# Varying a minibinder against peptide deformylase

The starting design was an 82-residue, three-helix minibinder modelled against bacterial peptide deformylase, the enzyme that removes the formyl group from newly made proteins.

Target sequence: MAVRDVLLSGDPRLRQPSRAVPPSQFGGEVLFALVQDLRDTMAACDGAGLAAPQIGVPLRVVVFGISRNPRYPQAAPIAETVLVNPEVTPLDPELEAGEEGCLSVPGLRAAVPRWRRVRYAAFTPSGEPVVREVEGFHARVVQHECDHLAGILFTDRLG

Starting binder sequence: GGGGTPAEFRRLLRDYRRAARAWVRAARAFHRKARELGASDEELERYAERFRRLRREAKRHWQKLVDRFPESAAELAWEVDD

Predicted starting complex, target first:
């Protein structure tokens, strides 16, 4: 259990594509420890989400969730979610602009266009398949976090 | 622990890698199906079930490596399978 340092914009590790978690690691203690570090770090920073590359681990793991968060006081709750090797697919062409910030870009918030409705397909840390269709703020959060796995920051998508 | 030979190690590793590649292909197939806008819940569940079965098979082979060659398995644990 540890709160980790969050990498800031300008660190080249934030631009590196993350690697898939290999079959041998699902259900393993090392992966569970990484997930706990992400949870602890997200909570300590009042984040709505966090991706493993943001703490210097170039693996395709994201966590997100919000019940009450001062950064997003009007957001509907999102149950805490951990996704391993996620992929996101837009479900229709509608984009929706909304305000975003990032723990790796402190002090900046800006409107970002995102797909309004997406399906995400991933695995739990234990290896159970997950498929969900989500919209609105939930869709925004998962797209934001998954962008980190491709080395993309929200500032790359400002309109 | 473990006391196998190098030949046994290469055989068990080959078996694991074959099972792991099948698992990875099933994960890719699941993702491809999930990208299809018209995919039904029933179709997605069929792909998920195939993934679960292949995951169980790969874990069995992994466990054989861990049991027979624990130090070598620890070194391999983060290897990304092509």
């Amino acid at each position: 259990m540890a709160v980790r340092d969050v990498l800031l914009s300008g660190d080249p590790r934030l631009r590196q594509p993350s690697r898939a978690v290999p079959p041998s690691q699902f259900g393993g203690e090392v992966l569970f420890a990484l997930v706990q570090d992400l949870r602890d770090t997200m909570a300590a920073c009042d984040g709505a989400g966090l991706a493993a590359p943001q703490i210097g681990v170039p693996l395709r793991v994201v966590v997100f969730g919000i019940s009450r968060n001062p950064r997003y006081p009007q957001a509907a709750p999102i149950a805490e979610t951990v996704l391993v090797n996620p992929e996101v697919t837009p479900l229709d062409p509608e984009l929706e602009a909304g305000e975003e910030g990032c723990l790796s870009v402190p002090g900046l918030r800006a409107a970002v266009p995102r797909w309004r409705r997406v399906r995400y397909a991933a695995f739990t840390p234990s290896g159970e398949p997950v498929v969900r269709e989500v919209e609105g703020f939930h869709a925004r959060v998962v797209q934001h976090e998954c962008d980190h796995l491709a080395g993309i920051l929200f500032t790359d998508r400002l309109g | 622990g473990g006391g196998g030979t190098p030949a046994e190690f290469r055989r068990l590793l080959r078996d694991y890698r074959r099972a792991a590649r099948a698992w990875v292909r099933a994960a890719r197939a699941f993702h491809r199906k999930a990208r299809e806008l018209g995919a039904s819940d029933e179709e997605l569940e069929r792909y998920a079930e195939r993934f679960r079965r292949l995951r169980r098979e790969a874990k069995r082979h992994w466990q054989k490596l861990v049991d027979r060659f624990p130090e070598s398995a620890a070194e391999l644990a983060w290897e990304v399978d092509d």

The binder's first helix crossed the target's strands, setting Phe30 on a hydrophobic patch of target Ala121, Phe123, Pro129 and Val131. Its second helix covered the target from Ser126 to Pro129, while its third lay beside target Pro22, Ser24 and Gln25. All structures and binding outcomes described here were computed predictions, not measurements.

Each round was compared with the incumbent, the best design so far, and edits were carried forward only when the variant came out ahead.

## Round 1: A34E

A34E was predicted to bind far more weakly. Binder Ala34, in the first helix, had hydrogen-bonded through its backbone to target Arg119. The variant could not be placed reliably, so perhaps glutamate was too large for this close approach, despite the positive charge nearby.

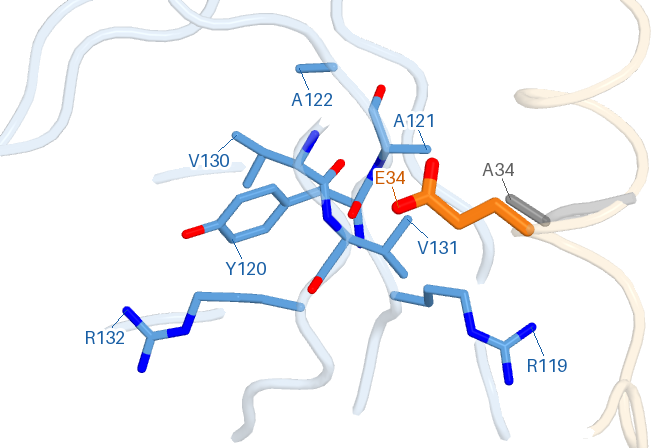
A34E is overlaid on the incumbent's pose near target Arg119 and Val131, with the old side chain gray, the new one orange and target residues blue. Throughout, dashed lines are the polar contacts of just the one model drawn; the text counts only contacts that most of the models share.

## Round 2: H31R

H31R came out level in the prediction. Binder His31 had hydrogen-bonded to target Glu87 and the backbone of target Asn85 and Ala121. Arginine formed a salt bridge with Glu87 instead, but approached the positive target Arg60, and the binder shifted. The gains and losses may have cancelled.

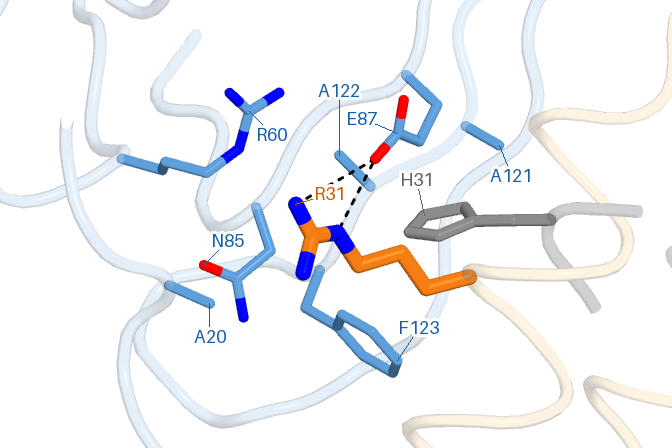
H31R is shown with target Arg60, Asn85, Glu87 and Ala121.

## Round 3: L37F

With L37F, predicted binding was essentially unchanged. Binder Leu37, in the loop after the first helix, had rested against target Leu91, whereas phenylalanine only grazed target Leu91 and Arg119. The larger ring apparently found no extra surface to bury.

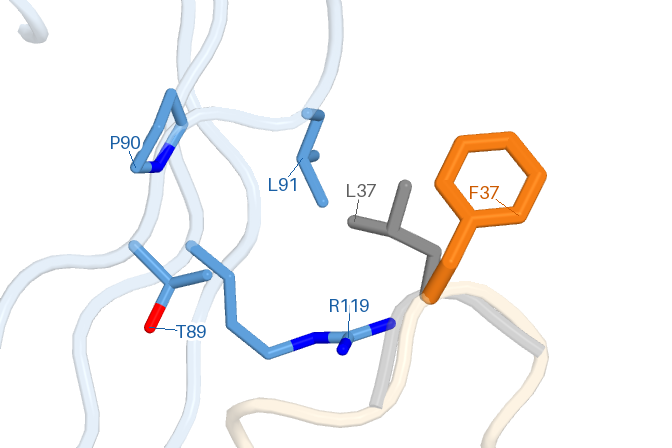
L37F is shown beside target Leu91 and Arg119.

## Round 4: R35I/W78S

R35I/W78S fell far behind in the prediction. Isoleucine could not replace binder Arg35's salt bridge to target Glu87, and serine lacked the ring with which binder Trp78 had covered target Pro22, Gln25, Val30 and Leu59. No dependable complex emerged, and either edit could have been responsible.

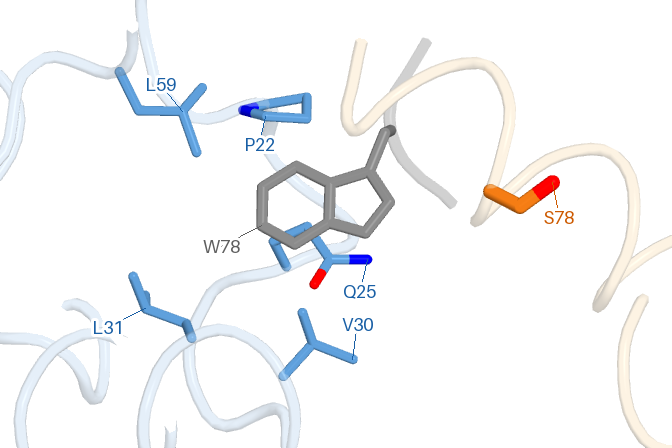
W78S is overlaid on the incumbent's pose near target Pro22, Gln25, Val30 and Leu59.

## Round 5: L37N/V80L

L37N/V80L was predicted to bind about as tightly as the incumbent. Binder Asn37 only brushed target Leu91 and Arg119, and binder Leu80, like the valine before it, skimmed target Ala20 and Pro22. Together with round 3, this suggested that leucine's packing at binder position 37 was dispensable.

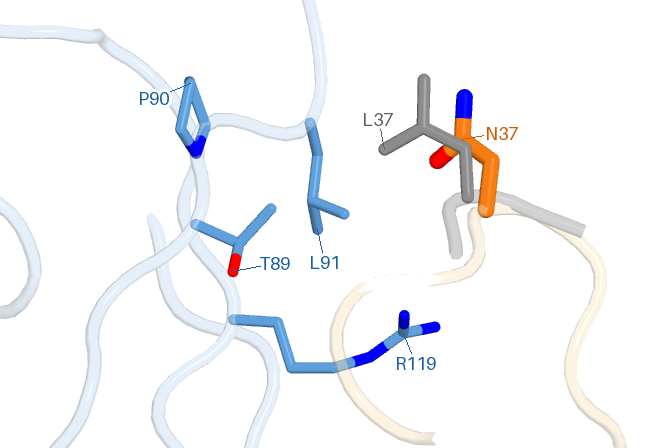
L37N is shown near target Thr89, Leu91 and Arg119.

## Round 6: A34L/R55K

The prediction put A34L/R55K far behind. Binder Arg55 had lain against target Gly127 and hydrogen-bonded to the backbone of target Ser126, which the shorter lysine might not reach. Leucine, like glutamate earlier, may have crowded binder position 34 near target Arg119. The variant's placement was uncertain, and the two effects could not be separated.

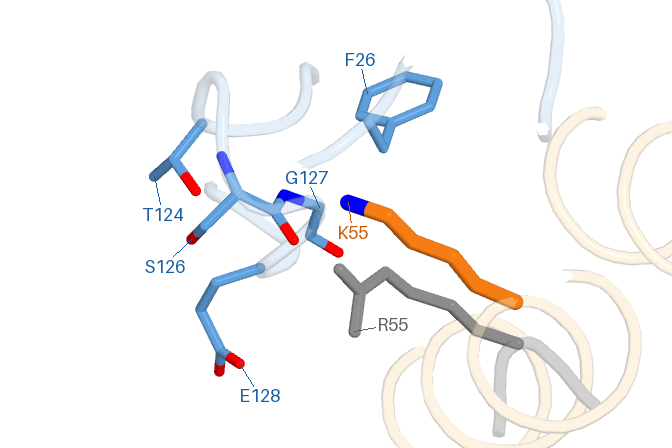
R55K is overlaid on the incumbent's pose near target Ser126 and Gly127.

## Round 7: F30D

Much weaker binding was predicted for F30D. Binder Phe30 had covered target Ala121, Phe123, Pro129 and Val131, and without it no convincing binding mode appeared. Aspartate probably both gave up that packing and brought a charge that would be costly to bury on a nonpolar surface.

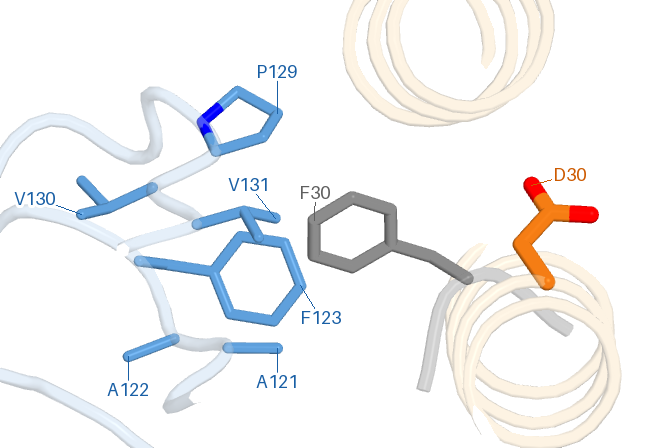
F30D is overlaid on the incumbent's pose among target Ala121, Phe123, Pro129 and Val131.

## Round 8: R52M

R52M came out behind in the prediction. Binder Arg52, in the second helix, had touched target Pro129 and formed a salt bridge with target Glu128. Methionine lay against both but carried no charge, suggesting that the ion pair supplied something packing alone could not.

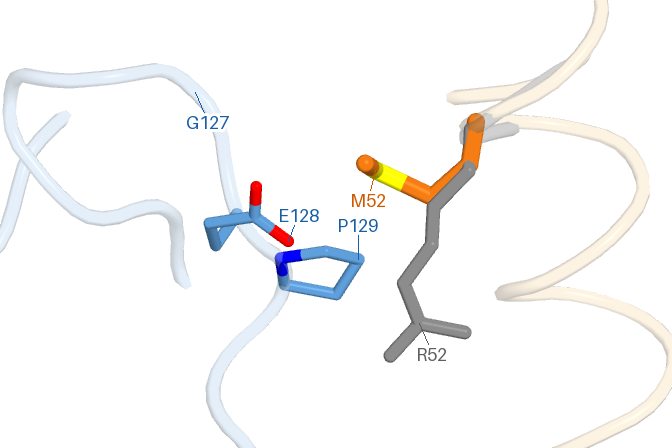
R52M is shown with target Glu128 and Pro129.

## Round 9: A48L

A48L was predicted to bind much more weakly. Binder Ala48 had sat directly against target Pro129, and the variant had no trustworthy placement. The small methyl group probably allowed a close approach of the second helix that leucine obstructed.

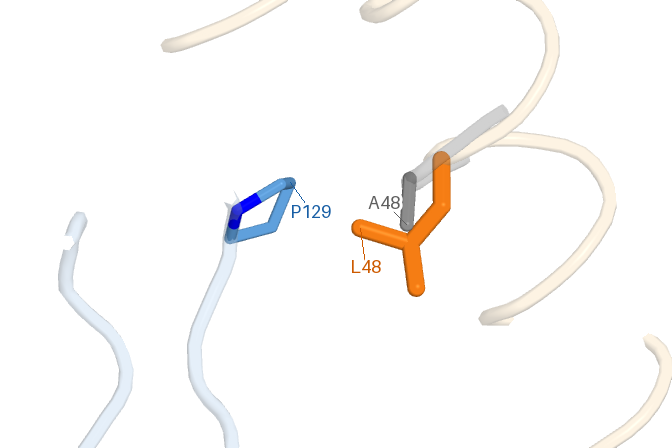
A48L is shown beside target Pro129.

## Round 10: A77E

A77E was predicted to bind far more tightly and became the incumbent. Binder Ala77, in the third helix, had made backbone hydrogen bonds to target Ser24 and Gln25, yet glutamate held no consistent contact. Elsewhere, binder His31, Phe51 and Arg52 gained packing against target Asn85, Phe26 and Glu128, respectively, while binder Trp23, Trp62 and Trp78 lost contacts. The binder may have settled differently, but the contacts did not explain so large a gain.

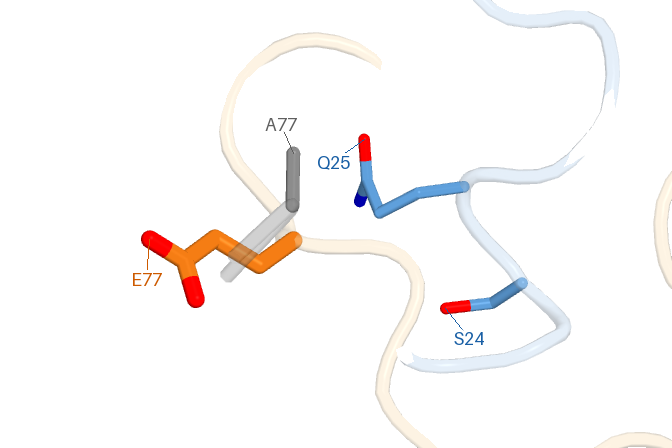
A77E is shown near target Ser24 and Gln25.

## Round 11: E79F

Adding E79F made no appreciable difference to predicted binding. Binder Glu79 had no lasting contact with the target, and phenylalanine merely grazed target Ser24. A hydrophobic ring generally offers little without a surface to cover.

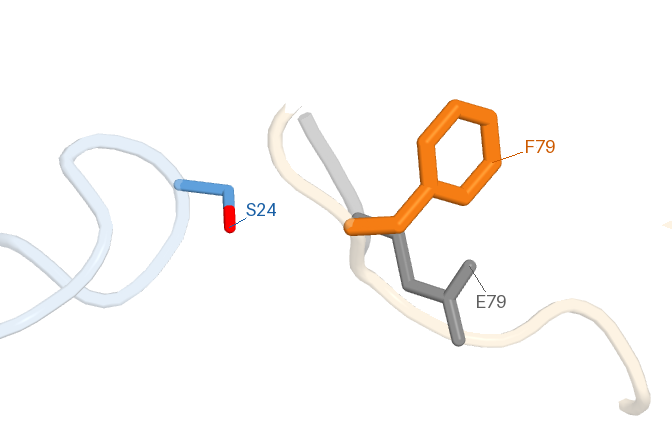
E79F is shown near target Ser24.

## Round 12: A27L/E79I

A27L/E79I came out far behind in the prediction. Binder Ala27 had touched target Phe123; leucine also reached target Pro23 and Phe26, while binder His31 lost its hydrogen bond to target Glu87. Binder position 79 stayed out of steady contact. Crowding under the first helix was therefore the likelier cause, although A27L was not tested alone.

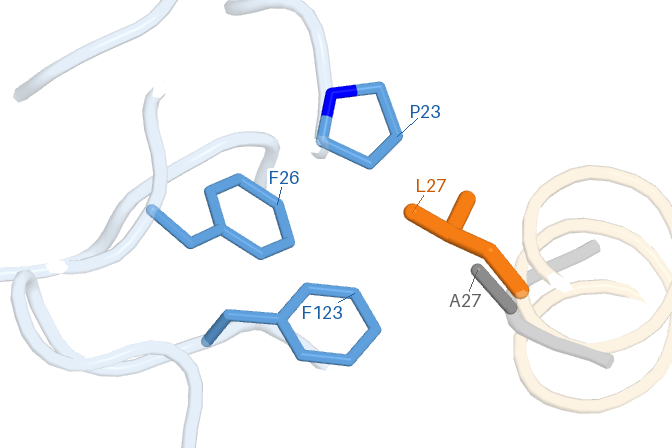
A27L is shown among target Pro23, Phe26 and Phe123.

## Round 13: R55L/W78L

R55L/W78L came out ahead in the prediction, and both edits joined A77E in the incumbent. Binder Leu55 gave up arginine's hydrogen bonds to the backbone of target Phe26 and Ser126, but nestled against target Pro23, Phe26 and Gly127. Binder Tyr16 and Ala20 also gained packing on target Pro23, though some other first-helix contacts were lost.

By this stage binder Trp78 had no persistent contact, and neither did its replacement. Better nonpolar coverage around binder Leu55 was thus a plausible explanation, but neither edit was isolated.

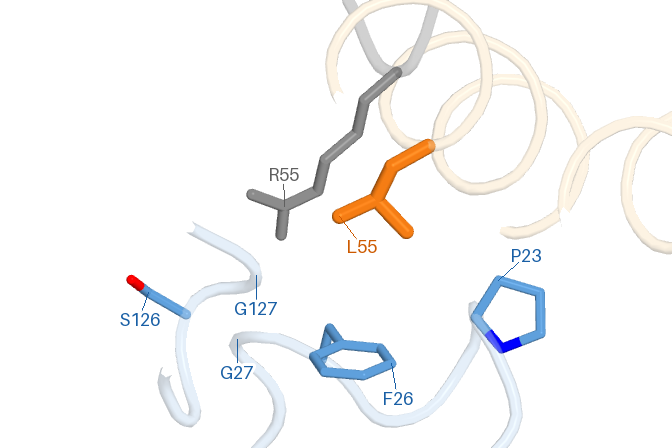
R55L is shown with target Pro23, Phe26, Ser126 and Gly127.

## Round 14: A58K/K59I

For A58K/K59I, predicted binding was far weaker. Binder Ala58 had rested on target Pro23, and binder Lys59 had hydrogen-bonded to the backbone of target Phe26. The complex could not be modelled with confidence. A long, charged side chain in alanine's place, the loss of a hydrogen-bond donor, or both could have been the cause.

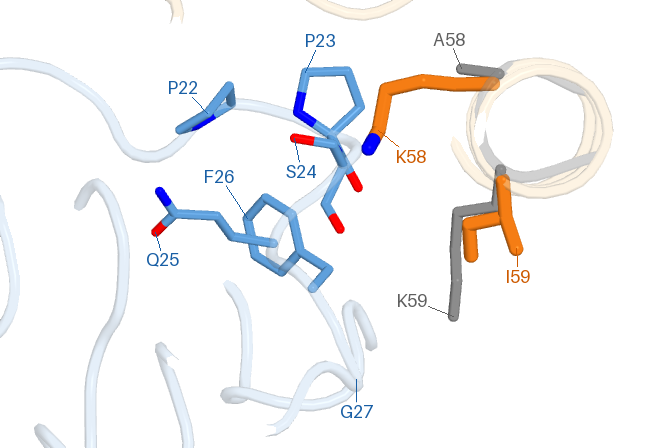
A58K/K59I is overlaid on the incumbent's pose near target Pro23, Ser24 and Phe26.

## Round 15: F51V/D81L

F51V/D81L was predicted to bind more tightly, and both edits were carried forward. Binder Val51 kept phenylalanine's contacts with target Phe123 and Pro129 using less bulk. Binder Asp81 had only skimmed target Pro22, whereas leucine met the nonpolar target Val30.

Binder Trp23 and Ala27 gained packing on target Phe123, while binder His31 lost that contact and its hydrogen bond to target Glu87. The benefit could have come from a closer central fit, the new peripheral contact, or both.

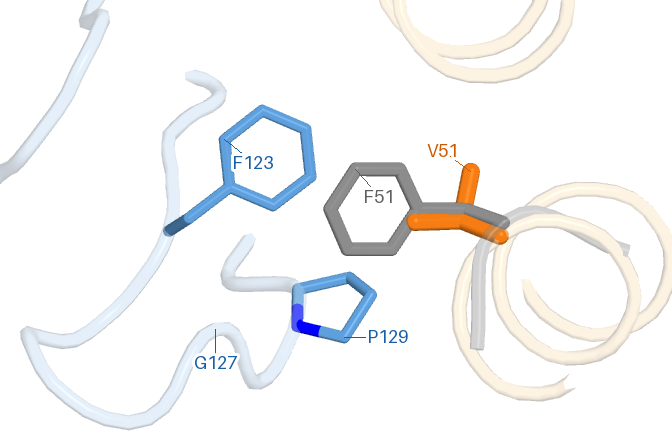
F51V is shown with target Phe123 and Pro129.

## Round 16: L37D/W62N

L37D/W62N finished behind the incumbent in the prediction. Binder Asp37 lost leucine's contact with target Leu91. Binder Asn62 still touched target Ser24, but binder Tyr16 and Lys59 lost their hydrogen bonds to that residue's backbone. Since asparagine had been tolerated at binder position 37, the added charge or the missing tryptophan ring seemed likelier causes than the lost leucine packing.

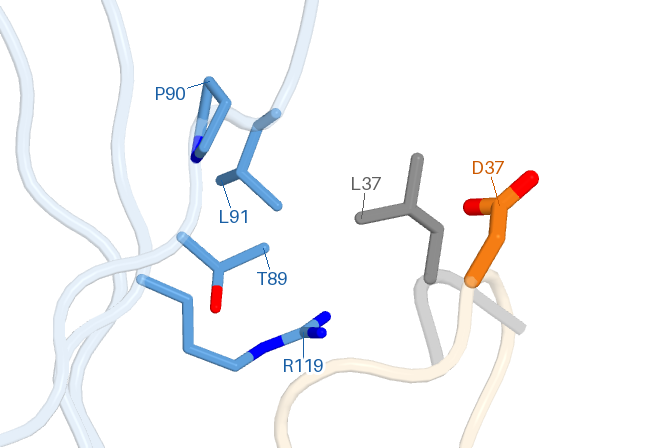
L37D is shown near target Leu91 and Arg119.

## The resulting design and what the target wants

The best design came from round 15 and carried F51V/R55L/A77E/W78L/D81L. Its interface was confidently modelled, and it was predicted to bind far more tightly than the start.

Final binder sequence: GGGGTPAEFRRLLRDYRRAARAWVRAARAFHRKARELGASDEELERYAERVRRLLREAKRHWQKLVDRFPESAAELELEVLD

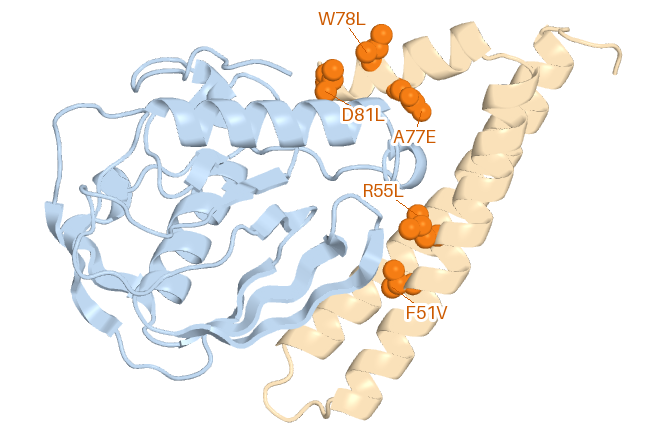
The final complex is shown with the target pale blue, the binder pale orange and side chains that differ from the start as orange spheres.

The predictions favored a hydrophobic center, with binder Phe30 on the patch around target Phe123 and Pro129, and valine sufficient beside it at binder position 51. The best design also placed binder Leu55 against target Pro23 and Phe26, and binder Leu81 against target Val30, although each arrived with another edit. Among charged binder residues, the predictions preferred Arg52, paired with target Glu128, and Glu77, whose large benefit remained unexplained.

They also favored keeping alanine at binder positions 34 and 48 and, on the weaker evidence of paired edits, at 27 and 58. Similarly tentative evidence supported retaining binder Arg35, Lys59 and Trp62, whereas binder positions 31, 37, 79 and 80 tolerated some change. The edits to avoid were those that put charge on the central hydrophobic patch, removed the salt bridge to target Glu128, or added bulk where an alanine already met the target.